# Mutating a nanobody against a MerR family regulator

A phenylalanine, flanked by a valine and an aspartate, marks the end of a helix in this target, a MerR family transcriptional regulator from Alphaproteobacteria. The binder was a 116-residue nanobody, numbered sequentially rather than by an antibody scheme. All structures and outcomes here were computed, and none was tested experimentally.

Target: MSRVYSVEELVAAIPGLTLTRLRRLEASEVVRPMITDDAAPAYRAVDRARLQLACHLSEVFDLDEDALGLVMDLVDRMHGLHAELDALLRAVAEQPEPVRRELGRAFIRYRRARGRAPE

Starting nanobody: QVQLQESGGGLVQAGGSLRLSCVASGRSFSHSLVVWFRQAPGKERKFVAAILLVLIRYAESVKGRFTISRDNAKNTVHLQMNSLKPEDTAVYYCHSLDALTGEQYWGKGTQVTVSS

The two are predicted to dock like this:
Amino acid sequence: MSRVYSVEELVAAIPGLTLTRLRRLEASEVVRPMITDDAAPAYRAVDRARLQLACHLSEVFDLDEDALGLVMDLVDRMHGLHAELDALLRAVAEQPEPVRRELGRAFIRYRRARGRAPE
Amino acid sequence: QVQLQESGGGLVQAGGSLRLSCVASGRSFSHSLVVWFRQAPGKERKFVAAILLVLIRYAESVKGRFTISRDNAKNTVHLQMNSLKPEDTAVYYCHSLDALTGEQYWGKGTQVTVSS
């Protein structure tokens, strides 16, 4: 069961969140409200967490609004990649030991070839 | 429950180095925004450095001297502090914001003392 939040509750609960910032984050799809029967926006716990992160990033990294949207998109892409990797690893774990070993050795070879630090 | 533990503080002469560590227990740290703050006696807590994934920022007073890094295999964030000055004397706190849940955690702090 998920708790939902109103706009007023979010603005009160999250330092640095304003209505203007919330609307911009909605426009860039960082957060998408649920539509209630009253046409009032409602936000899930995951939305509150994303807004908390966005506001904290803005404060700590001194990001303008455009940069904040970009960083949140990058965080999402990295989370997506982690989810894909986790799914792949679970599929590999279902394979017989010789196959798992062979895949592991191949993976290490590819990482060694591409193992330089990110730019 | 998530707990943060700082280590690596101590007494060092000016110009020396220390390496602080912040270790999370319980939950993975890899997707958390981790921030080092410091608080000198009688002063307000101040930002030092932050890391989220590959994004890193430093306070101007420590740029070029401090380096923040993350070791996801050990669930640890490090703060390498070089060319230490007496002005760096403070209790250093690790703070974590979980990017998925919004949960925030603080360590108890580790004392860094730089003698002239």

Each variant was made from the best design so far, called the reference, and compared with it. The starting nanobody had no reliable pose on the target.

## L55S

Binder Leu55, in CDR2, had no assignable contacts. With serine there, predicted binding was looser. The pose remained uncertain, leaving the loss unexplained.

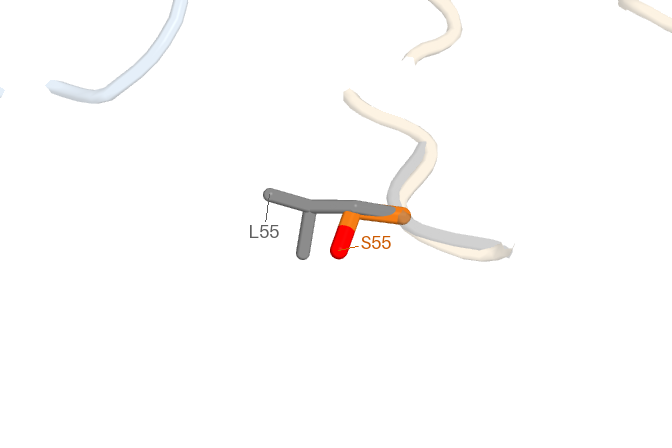
L55S, with the old binder overlaid on the new pose; close-ups show old side chains gray, new ones orange and target residues blue, though none is near enough here. These views use one predicted model apiece and draw its polar contacts as dashes; the text counts only contacts that most of the models share.

## L33F + L53Q

Binder Leu33 in CDR1 and Leu53 in CDR2 also lacked known partners. Against the reference, the double variant was predicted to be equivalent. No dependable pose emerged, and the pair was dropped.

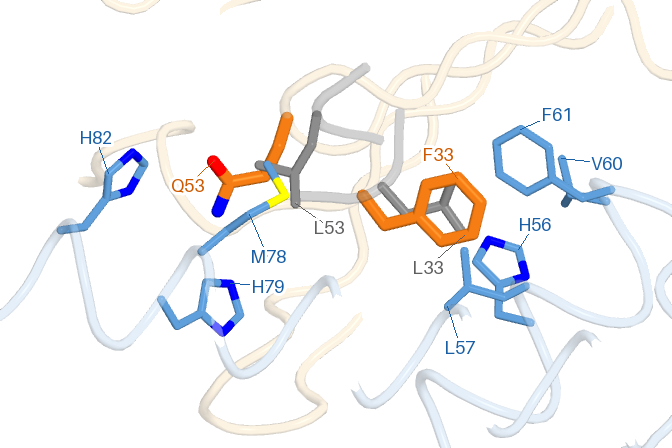
L33F + L53Q near target His56, Phe61, Met78 and His79.

## R57H

Histidine replaced binder Arg57 in CDR2, whose contacts were still undefined. The variant was modelled as binding more weakly. Histidine is shorter and mostly uncharged, but without a trustworthy pose the cause was unclear.

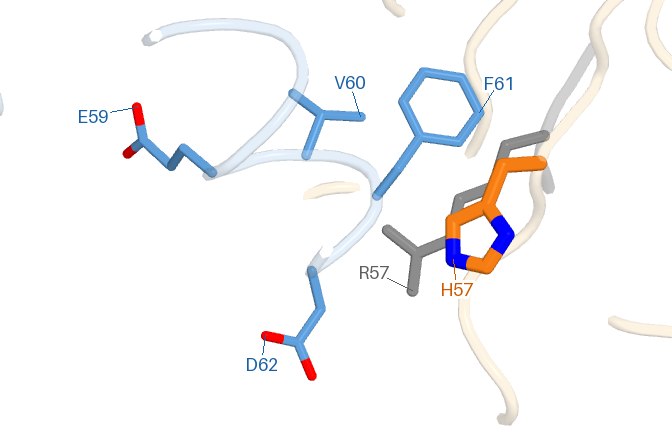
R57H near target Glu59, Val60, Phe61 and Asp62.

## R57W

The same arginine became tryptophan. This variant was expected to bind less tightly than the reference. Its placement was again uncertain, although both rejected replacements had given up a flexible, positively charged side chain.

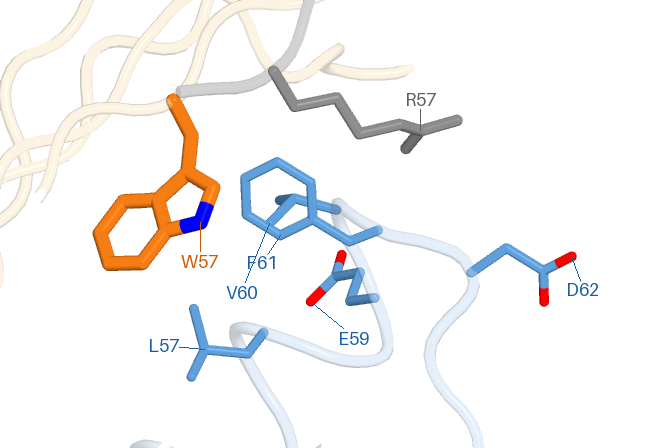
R57W near target Leu57, Val60, Phe61 and Asp62.

## A99T

Binder Ala99, in CDR3, had no established contacts. With threonine, the nanobody was predicted to bind more tightly, and this variant became the reference.

A credible pose now appeared, with Thr99 resting against target Leu53 and hydrogen-bonding to target His79. Threonine offers both a methyl group and a hydroxyl, which probably suited this meeting of nonpolar and polar surface.

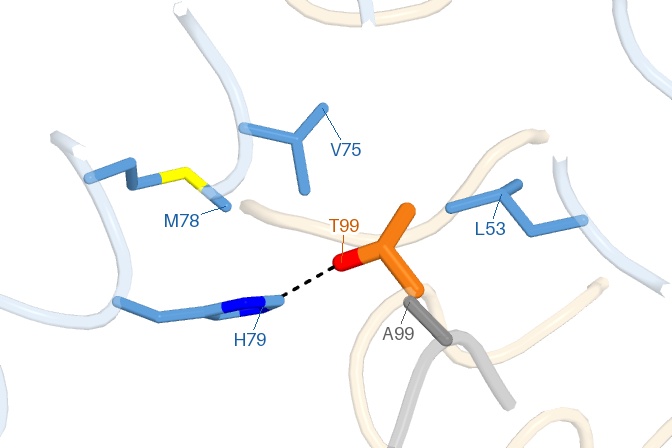
A99T near target Leu53, Val75, Met78 and His79.

## L100Y

Binder Leu100, in CDR3, lay against target His79. Tyrosine gave equivalent predicted binding and was not adopted. It kept that contact, while binder Leu55 reached target Val71. Either large side chain apparently covered the histidine adequately.

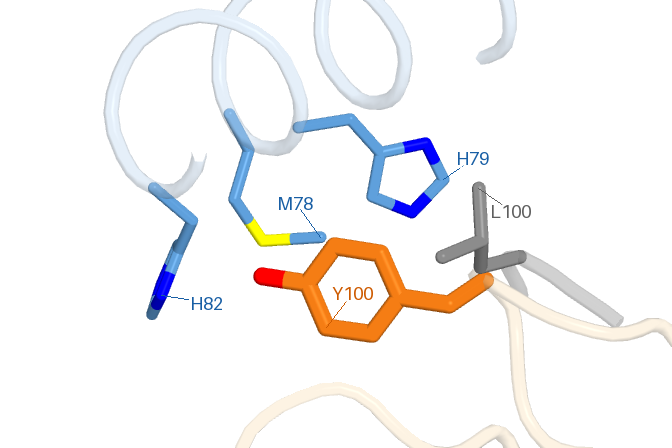
L100Y near target Met78, His79 and His82.

## L53G

Binder Leu53 leaned on target Met78. The glycine variant was computed to bind far more weakly, and the pose became unreliable. Glycine removes the side chain and loosens the backbone, and either effect could have unsettled CDR2.

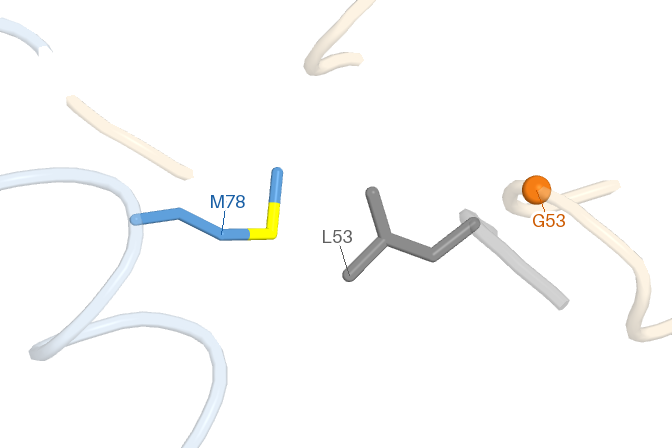
L53G near target Met78.

## R57L

In the reference, binder Arg57 hydrogen-bonded to the backbone of target Val60 and pressed against Val60 and Phe61. The leucine variant was expected to bind much less tightly. No reliable pose survived. Leucine's side chain cannot donate a hydrogen bond, suggesting that nonpolar bulk was insufficient here.

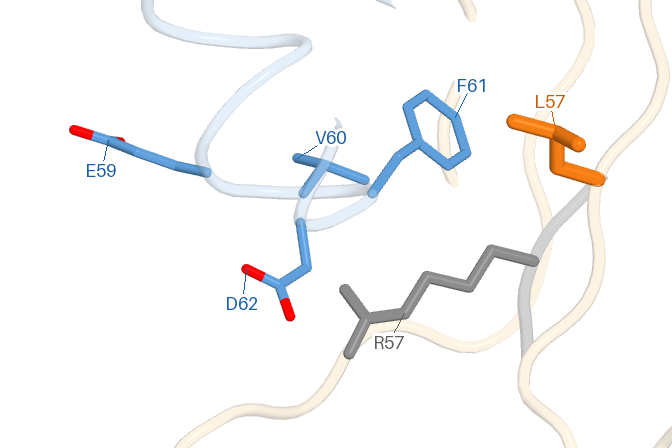
R57L near target Glu59, Val60, Phe61 and Asp62.

## L97I

Binder Leu97, in CDR3, touched target Leu53 and His56. With isoleucine, predicted binding matched the reference, so leucine stayed. Ile97 kept only the His56 contact, while the backbone of binder Leu100 gained a hydrogen bond to target His79. The loss and gain may have cancelled.

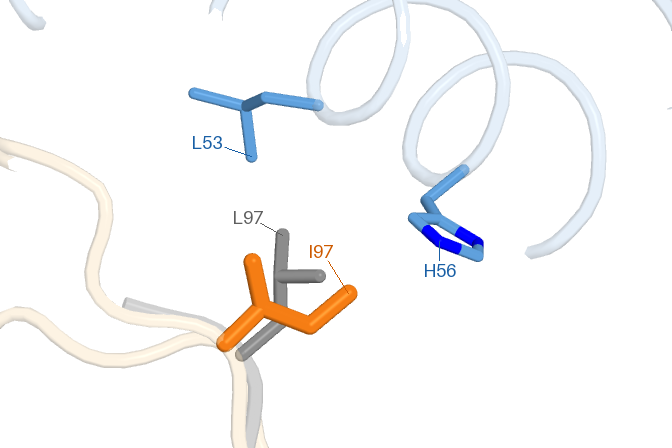
L97I near target Leu53 and His56.

## L55V + T99H

Binder Leu55 sat against target Phe61, while binder Thr99 met target Leu53 and His79. Relative to the reference, predicted binding was far weaker, and the pose was no longer credible. Valine may have fallen short of the phenylalanine, or histidine may have crowded threonine's niche; the two effects could not be separated.

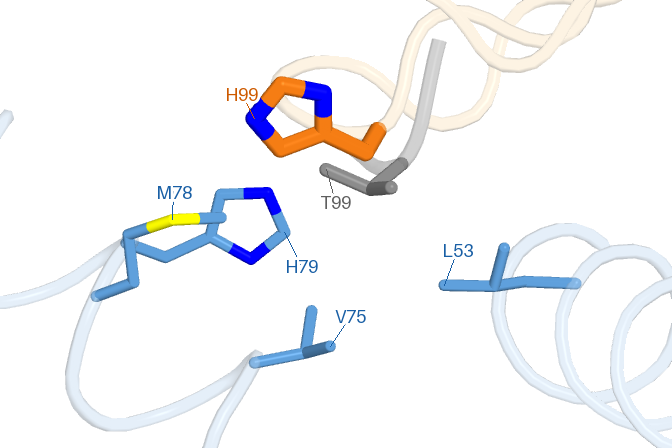
The T99H mutation near target Leu53, Val75, Met78 and His79.

## R57K

Lysine replaced binder Arg57, the partner of target Val60 and Phe61. The variant and the reference were modelled as binding about equally, and arginine was retained.

Lys57 kept the Phe61 contact and traded the backbone hydrogen bond for a salt bridge with target Asp62. Binder Leu55 gained target Val71, while binder Val35 lost target Val60. A long chain with a positive tip seemed to be what this position needed.

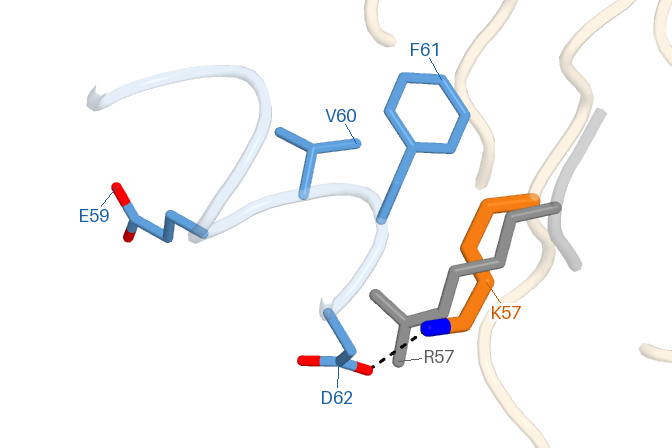
R57K near target Glu59, Val60, Phe61 and Asp62.

## L53Y + L100Y

Binder Leu53 and Leu100 contacted target Met78 and His79, respectively. The double variant was expected to bind more tightly and became the reference.

Each tyrosine kept its predecessor's partner, and binder His31 lost touch with target Met78. Because L100Y alone had been neutral, the gain probably involved Tyr53, by itself or together with Tyr100. Aromatic rings often fit well against methionine's polarizable sulfur.

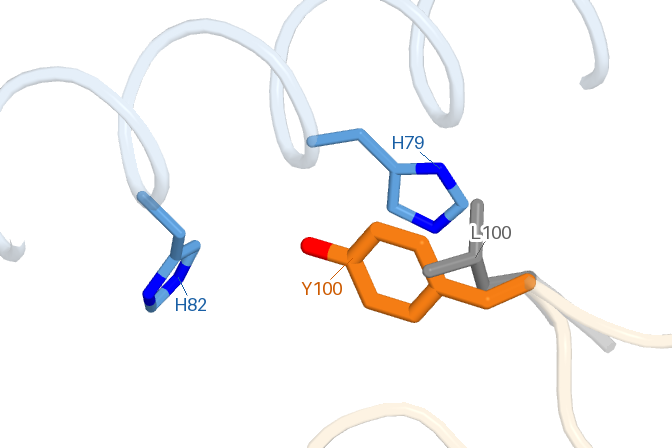
The L100Y mutation near target His79 and His82.

## L33I

Binder Leu33 nestled among target His56, Leu57 and Phe61. Isoleucine tightened predicted binding and was carried forward.

Ile33 had the same partners. Elsewhere, binder Arg57 added a hydrogen bond to the backbone of target Glu59 and a contact with Asp62, while binder His95 lost target His56. Branching nearer the backbone may have reseated the nanobody to the arginine's advantage.

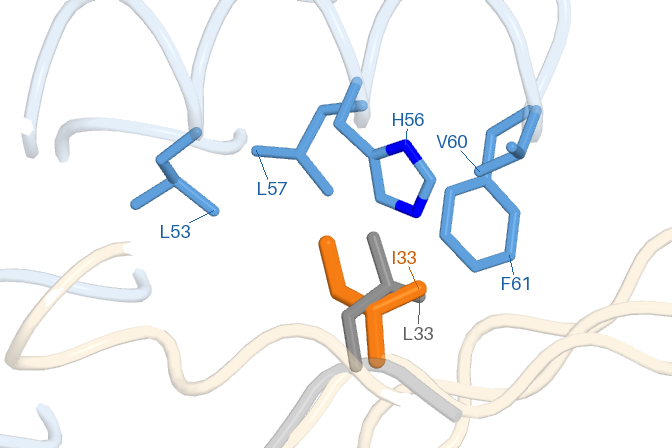
L33I near target Leu53, His56, Leu57 and Phe61.

## I56V

Binder Ile56, in CDR2, only grazed target Phe61. Valine gave equivalent predicted binding and was not kept. It brushed the same ring, although binder Leu55 lost target Val71. So peripheral a side chain could apparently spare a carbon.

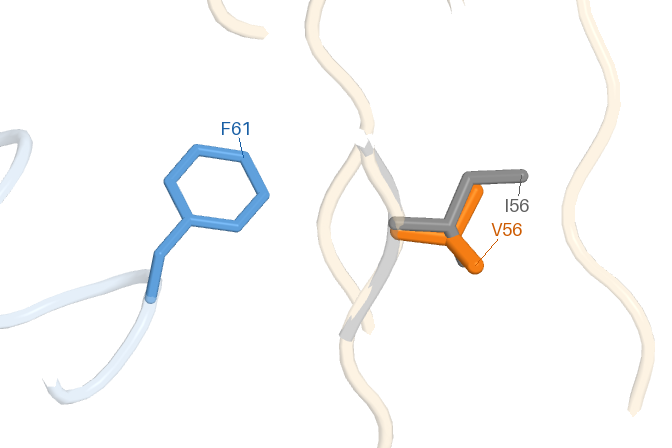
I56V near target Phe61.

## T101S

Binder Thr101, in CDR3, made marginal contact with target Ala49. The serine variant was computed to bind about as well as the reference, which stayed unchanged. Serine's contact was just as faint, so the missing methyl probably contributed little.

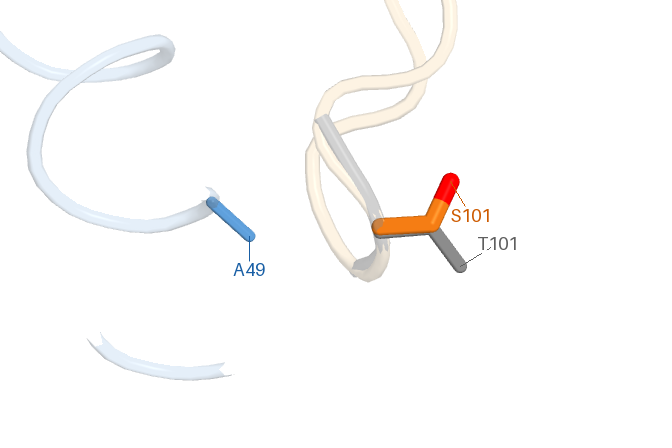
T101S near target Ala49.

## R57F

Binder Arg57 now hydrogen-bonded to the backbones of target Glu59 and Val60 and lay along Val60, Phe61 and Asp62. The phenylalanine variant was expected to bind far less tightly. The new ring touched only target Phe61, and that contact presumably could not replace the polar anchoring at the helix end.

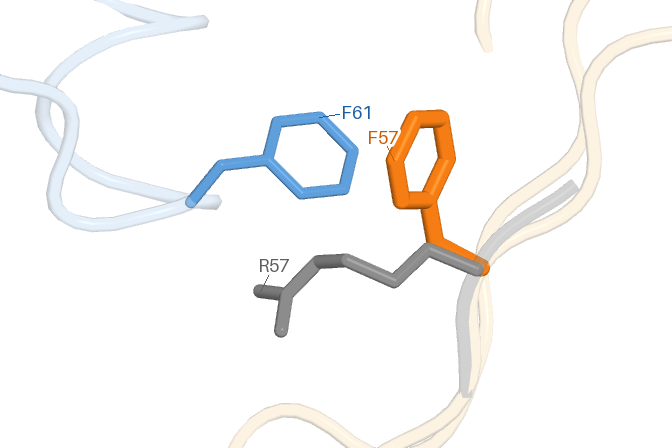
R57F near target Phe61, with the old binder overlaid on the new pose.

## The resulting nanobody

The best design carried L33I + L53Y + A99T + L100Y. It was predicted to bind far better than the start, with moderate confidence in its interface.

Final nanobody: QVQLQESGGGLVQAGGSLRLSCVASGRSFSHSIVVWFRQAPGKERKFVAAILYVLIRYAESVKGRFTISRDNAKNTVHLQMNSLKPEDTAVYYCHSLDTYTGEQYWGKGTQVTVSS

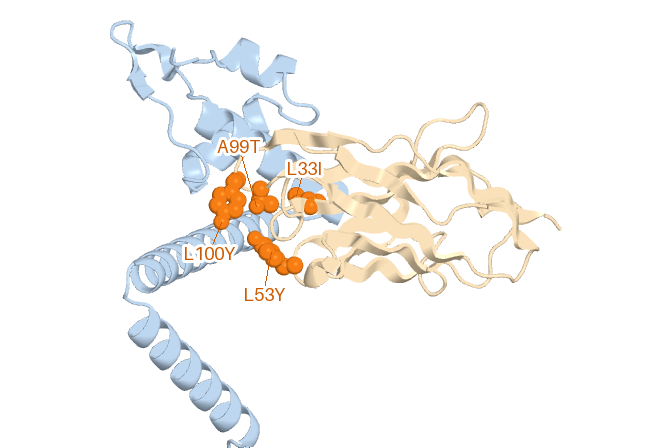
The final complex, with the target pale blue, the binder pale orange and the mutated side chains as orange spheres.

## What this target wants

The predictions favored nonpolar cover around target Val60 and Phe61, supplied by binder Ile33, Val35, Ala50, Leu52 and Leu55. At binder position 33, isoleucine was preferred to leucine. Beside this patch, position 57 called for arginine or lysine, able to reach the target's backbone or Asp62.

Across the site, the models favored a large side chain at binder position 53 against target Met78, and threonine at 99 between target Leu53 and His79. The best design paired Tyr53 with Tyr100, which lay on target His79 and, in the final model, hydrogen-bonded to His82. Binder positions 56, 97 and 101 tolerated conservative mutations without gain.

The predictions argued against leucine or a ring at binder position 57, glycine at 53, and the pair L55V + T99H. Serine at 55 also fared worse, though it was tried only before a reliable pose existed.